# Reshaping an antibody interface with a TfoX N-terminal domain protein

Our target was a TfoX N-terminal domain-containing protein from Bacteroidota: MTPAELYFTTLIELIPDAQPGKMFGALCMKMPNGKSGAMFWKDHLVVRLQGKEMEMALALSGARIFEPMEGRPMNGWVQVPFAHKNKWMAFAKQSAATAALLEKKPAKKKK

We started from this antibody Fv, numbered sequentially along each chain: VH: QVQLVQSGAEVKKPGASVKVSCKAFGYIFIHDFIHWVRQAPGQGLEWVGWIHPHFDITRYAQKFQGRVTMTRDTSISTAYMELSRLRSDDTAVYYCARVPPIPVPGDNNYWGQGTMVTVSS VL: DIQMTQSPSSVSASVGDRVTIACQASQSVSNYLNWYQQRPGKAPQLLIYKASSLKSGVPSRFSGSGSGTDFTLTINSLQPEDFATYYCQQILTDPKTFGGGTKLEIK

Every structure and outcome here was predicted by computation, and none came from an assay.

## Light 94 and target E13

In the first round, heavy I30E with light D94S yielded a tighter predicted binder. Light D94 had put a negative charge close to target E13, and serine exchanged that likely repulsion for a hydrogen bond. Heavy W50 also gained a hydrogen bond to E13, while heavy 30 had no steady contact before or after. Relief of the charge clash seemed the likelier cause, although the two replacements were not separated. This design became the parent, the best so far, on which we built.

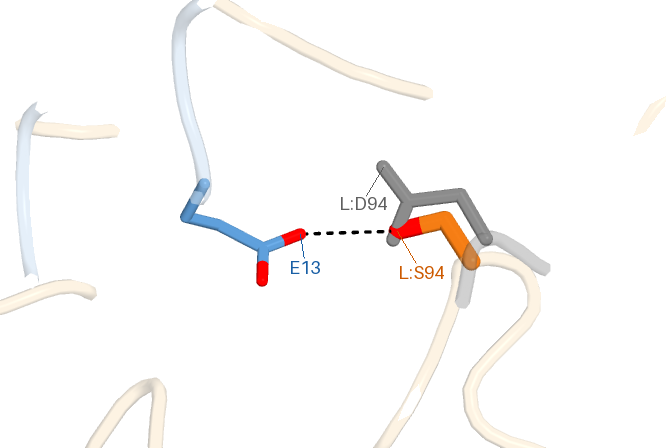
Light D94S is shown with target E13, with the old side chain gray, the new one orange and the target blue. The close-ups each come from a single predicted structure, whose polar contacts are dashed; the text goes by what most predictions agree on, which may be fewer bonds.

## The heavy loops along the target helix

Heavy F33I with heavy F55G, compared with the parent, was predicted to reduce affinity. Heavy F33 had covered T10, E13 and L14 on a target helix, and isoleucine no longer reached L14. Heavy F55 had rested against target Y7, T10, L14 and M89, and glycine kept none of these. The pose shifted, suggesting that one or both rings helped seat the antibody on this largely hydrophobic patch.

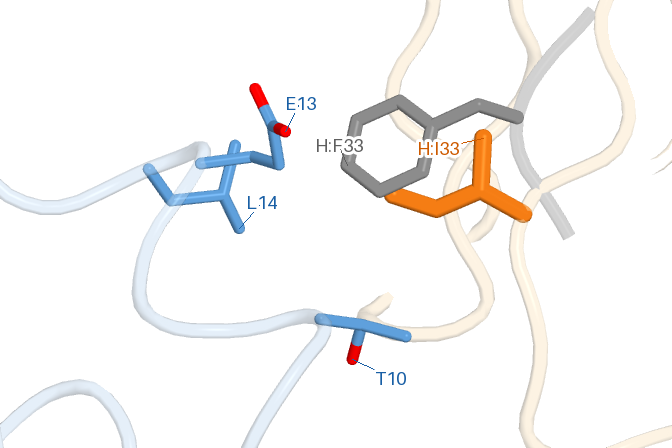
Heavy F33I is shown with target T10, E13 and L14.

The variant with heavy H31F and heavy I102T came out about level in predicted affinity, so we kept the parent. Heavy 31 lost a glancing contact with target T10. Heavy I102 had leaned on target T9 and P20, which threonine only brushed, and light S94 lost its hydrogen bond. New packing by heavy P103 and V104 may have compensated.

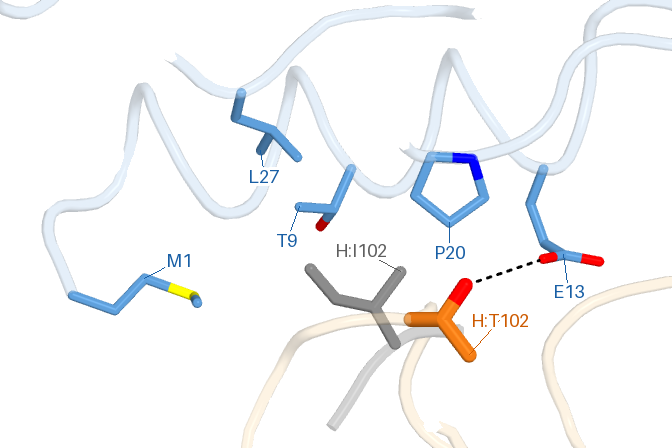
Heavy I102T is shown with target M1, T9, E13, P20 and L27.

Modelled binding with heavy F33L and heavy I102Y trailed that of the parent. Leucine kept target E13 but let go of T10 and L14, and the tyrosine, for all its size, merely grazed target T9. As with isoleucine, a smaller aliphatic side chain at heavy 33 appeared unable to span the helix face as the ring had.

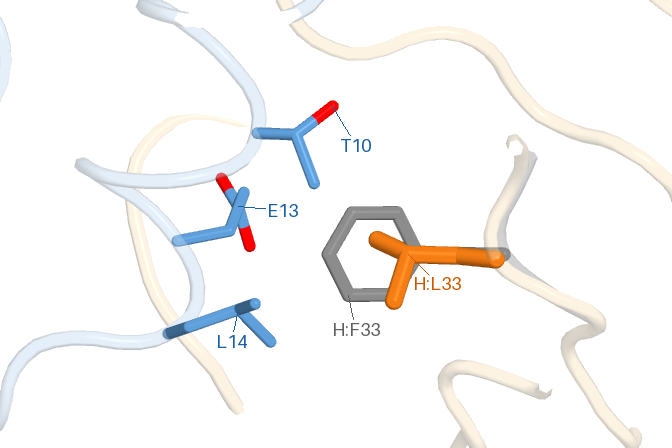
Heavy F33L appears beside target T10, E13 and L14.

## Heavy CDR2 and target T10 and L14

Heavy R59Y with light S94T yielded a looser predicted binder. Heavy R59 had donated a hydrogen bond to the backbone of target L14, a job suited to its long reach, and light S94 had bonded to target E13. Neither new residue held a steady contact, and heavy W50 came away from E13 too. Either replacement could have been responsible.

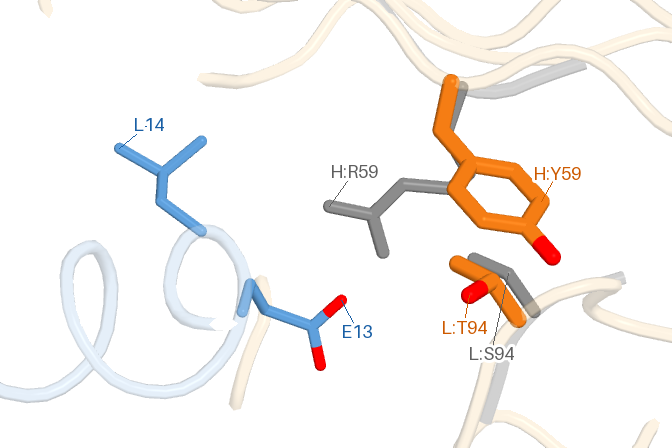
Heavy R59Y and light S94T are shown with target E13 and L14.

Heavy H52N with light K55Q was predicted to reduce affinity sharply. Heavy H52 had sat against target T10, whereas asparagine hydrogen-bonded to it and touched target L6. In the shifted pose, heavy F33 lost target E13 and L14, and heavy W50 lost its bond to E13. Light 55 had no steady contact in either form.

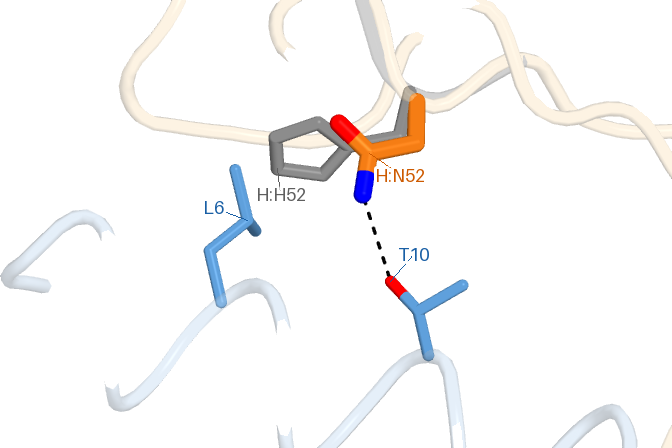
Heavy H52N is shown with target L6 and T10, the old binder laid onto the new pose.

Pairing heavy H52N with light T93S gave a loss in predicted affinity. The light replacement removed only a faint contact with target Q19. Asparagine again bonded to target T10, and again the pose moved, taking heavy F33 and F55 off target L14. Two similar results pointed toward the shared replacement: a new hydrogen bond apparently could not pay for the packing lost around it.

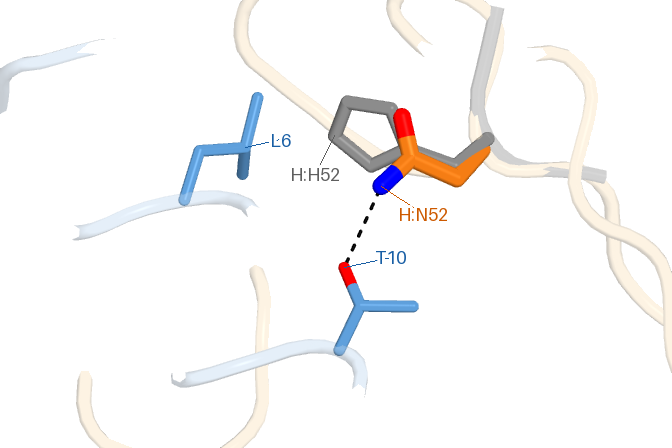
Heavy H52N appears with target L6 and T10, the old binder overlaid on this round's pose.

## Around target L14 and P20

Computed binding with heavy I57M and light Y32R fell far behind the parent's. Methionine still lay against target L14 and arginine against target P20, although light L92 lost target Q19. Those modest changes did not explain so large a drop. Aromatic rings often stack well on proline, so the quality of the P20 contact may have suffered.

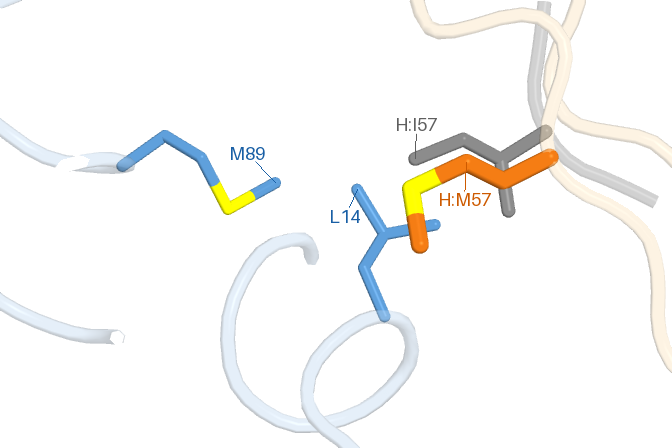
Heavy I57M is shown with target L14 and M89.

Heavy F33L with heavy R59E yielded a much looser predicted binder. No reliable pose emerged, so we had no new contacts to read. In the parent, both residues had engaged target L14. Glutamate could not donate arginine's hydrogen bond and might have been repelled by target E13, but that remained conjecture.

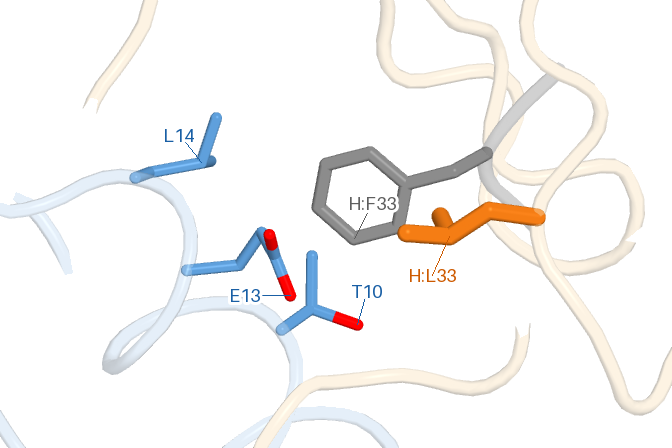
Heavy F33L is shown with target T10, E13 and L14.

Heavy R59F with light Y32Q, compared with the parent, was predicted to reduce affinity greatly. Phenylalanine, with no donor in its side chain, only skimmed target L14, while glutamine met target Q19 in place of P20. The pose shifted, and heavy F33 and F55 both lost L14. The hold on helix and strand seemed to have loosened together.

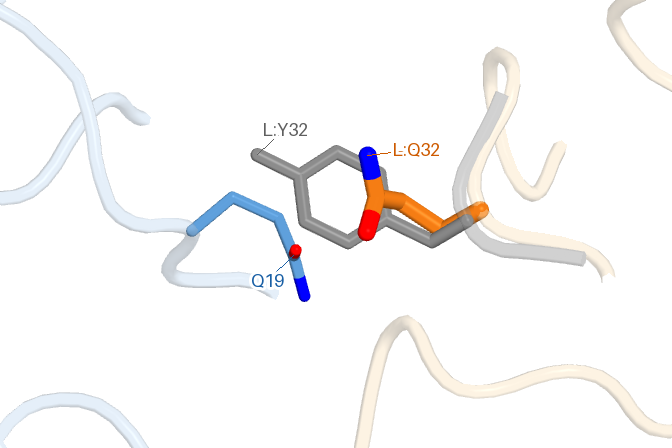
Light Y32Q is shown with target Q19, the old binder laid onto the new pose.

## Heavy CDR3 and the neighbouring loops

The variant with heavy I102P and light S94Q gained predicted affinity. Proline kept target P20 and gave up T9, while its neighbour, heavy P103, now settled against target T9, P20 and L27. Three consecutive prolines may have stiffened the loop in a shape that fitted.

Light Q94 made only slight contact with target E13, which suggested that avoiding a negative charge there mattered more than serine's hydrogen bond. We could not divide the credit, and both replacements went forward in the new parent.

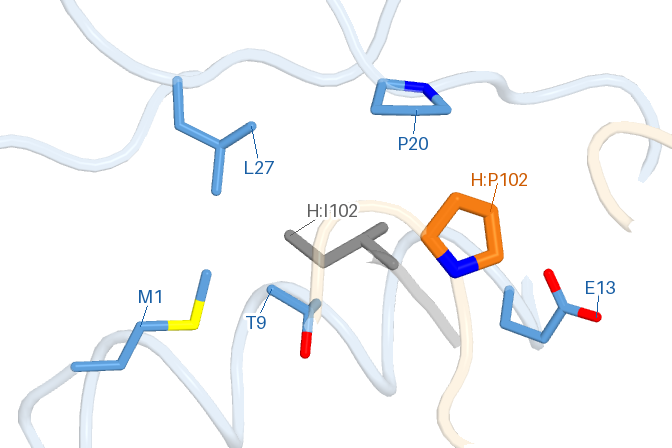
Heavy I102P is shown with target M1, T9, E13, P20 and L27.

Predicted binding with heavy H52E and light L92T trailed this new parent by a wide margin. Glutamate kept target T10 and added L14, but put a charge against a hydrophobic surface, probably at a cost in desolvation. Light 92 traded its packing against target Q19 and P20 for a backbone hydrogen bond to Q19, and heavy P103 lost target L27.

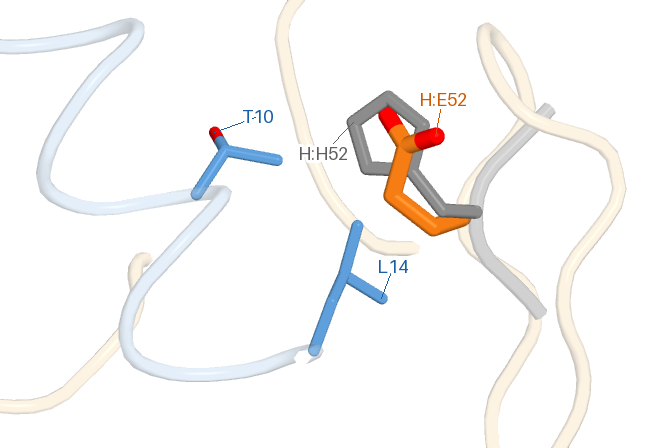
Heavy H52E appears beside target T10 and L14.

Heavy F55Y with heavy P102A yielded a looser binder in the prediction. Tyrosine added a hydrogen bond to target Y7 and stayed against Y7, L14 and M89, but lost T10. Alanine scarcely reached target P20, and heavy W50 lost its bond to target E13. Thinner packing or a more flexible loop could have outweighed the added bond.

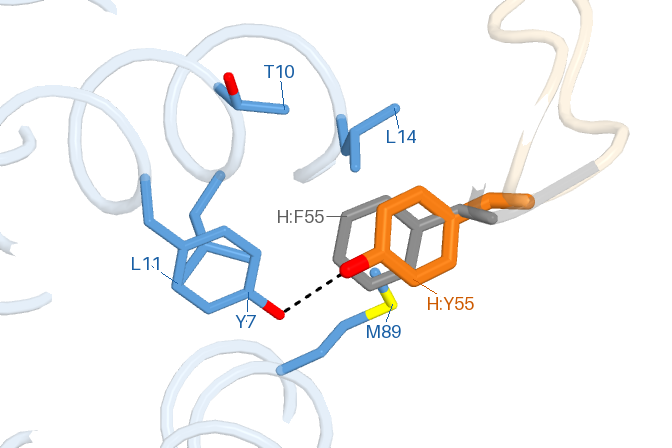
Heavy F55Y is shown with target Y7, T10, L11, L14 and M89.

Heavy P102F with heavy P103L was expected to reduce affinity. Locally, little was missing: phenylalanine kept target P20 and added packing and a backbone hydrogen bond with E13, while leucine retained target T9, P20 and L27. However, heavy W50 and P101 both lost E13. Removing two prolines may have relaxed the loop and disturbed the arrangement around that glutamate.

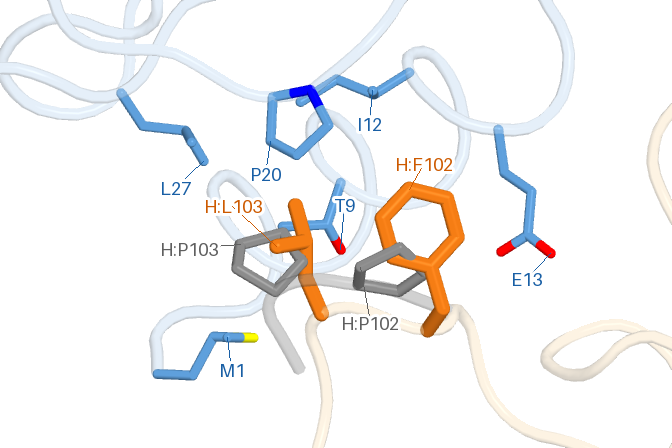
Heavy P102F and P103L are shown with target M1, T9, I12, E13, P20 and L27.

## Light 32 and heavy CDR3

The variant with heavy P102Y and light Y32F showed a large loss in predicted affinity. Both new rings met target P20, as the old residues had, but heavy P103 lost it. The contacts did not account for the size of the loss, which could have come from the bulkier loop, the missing hydroxyl at light 32, or both.

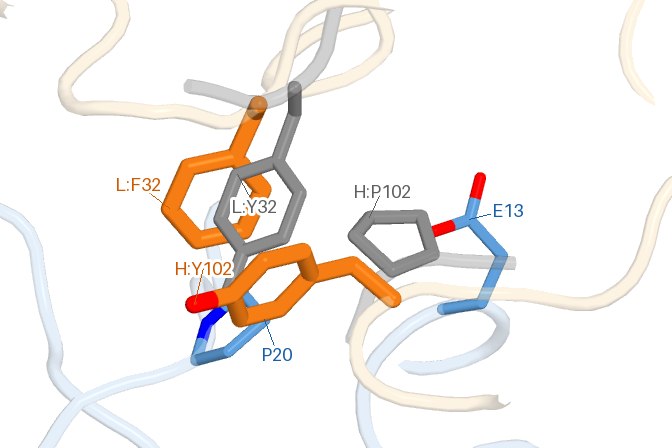
Heavy P102Y and light Y32F are shown with target E13 and P20.

Modelled binding with heavy P101A and light Y32S lagged far behind the parent's. Alanine preserved proline's contact with target E13, whereas the short serine no longer held target P20. That made the missing ring the visible suspect, although a more mobile heavy loop could also have contributed.

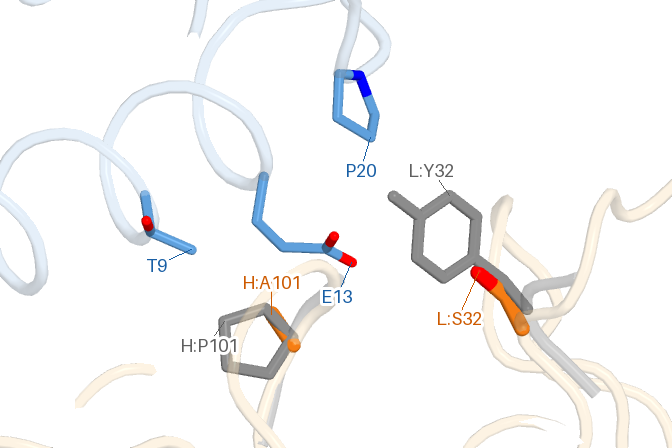
Heavy P101A and light Y32S appear with target E13 and P20.

Heavy P102V with light Y32T yielded a far looser predicted binder. Valine stayed against target P20, but threonine did not, and heavy P103 lost it as well. Once more, a small polar residue seemed a poor substitute for tyrosine's broad face.

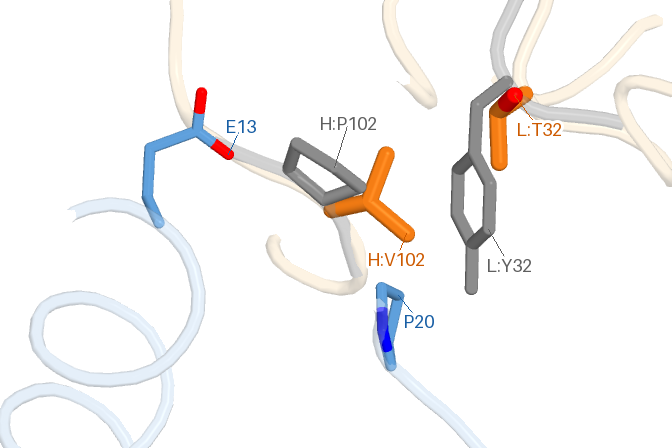
Heavy P102V and light Y32T are shown with target E13 and P20.

## The whole interface

The best design was the parent from round eleven, which carried heavy I30E, heavy I102P and light D94Q relative to the start. It was predicted to bind far better than the starting antibody, and its interface was modelled with confidence.

Its sequence was: VH: QVQLVQSGAEVKKPGASVKVSCKAFGYIFEHDFIHWVRQAPGQGLEWVGWIHPHFDITRYAQKFQGRVTMTRDTSISTAYMELSRLRSDDTAVYYCARVPPPPVPGDNNYWGQGTMVTVSS VL: DIQMTQSPSSVSASVGDRVTIACQASQSVSNYLNWYQQRPGKAPQLLIYKASSLKSGVPSRFSGSGSGTDFTLTINSLQPEDFATYYCQQILTQPKTFGGGTKLEIK

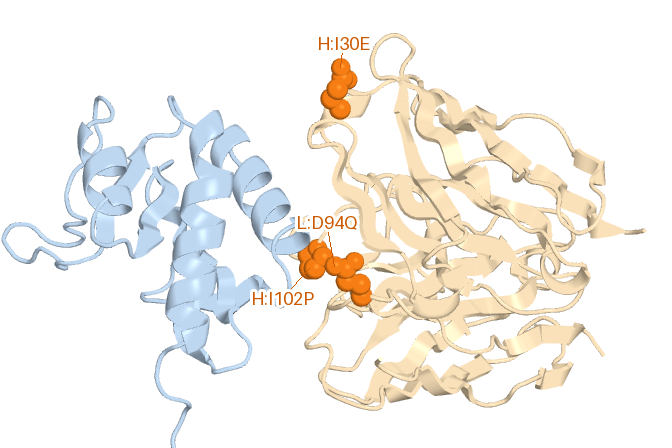
The final complex is shown with the target pale blue, the binder pale orange and the side chains that differ from the start as orange spheres.

So what did this target want? Along the helix bearing T10 and L14, the predictions favored phenylalanines at heavy 33 and 55, histidine at heavy 52, hydrophobic packing from heavy I57, and heavy R59 reaching the L14 backbone. Around target E13, they favored a salt bridge from light K96, a hydrogen bond from heavy W50 and a neutral residue at light 94, where serine and glutamine each appeared in an improved design.

Across target E13, T9, P20 and L27, they favored prolines at heavy 101 to 103, with heavy V104 covering target M1, L6 and T9, and light Y32 and L92 against P20. Every variant that replaced light Y32 was predicted to bind far worse, though each also carried a second replacement.

With that same caution about pairs, the predictions argued against acidic residues at light 94, heavy 52 or heavy 59, against shrinking the aromatic side chains, and against giving up established packing for one more hydrogen bond.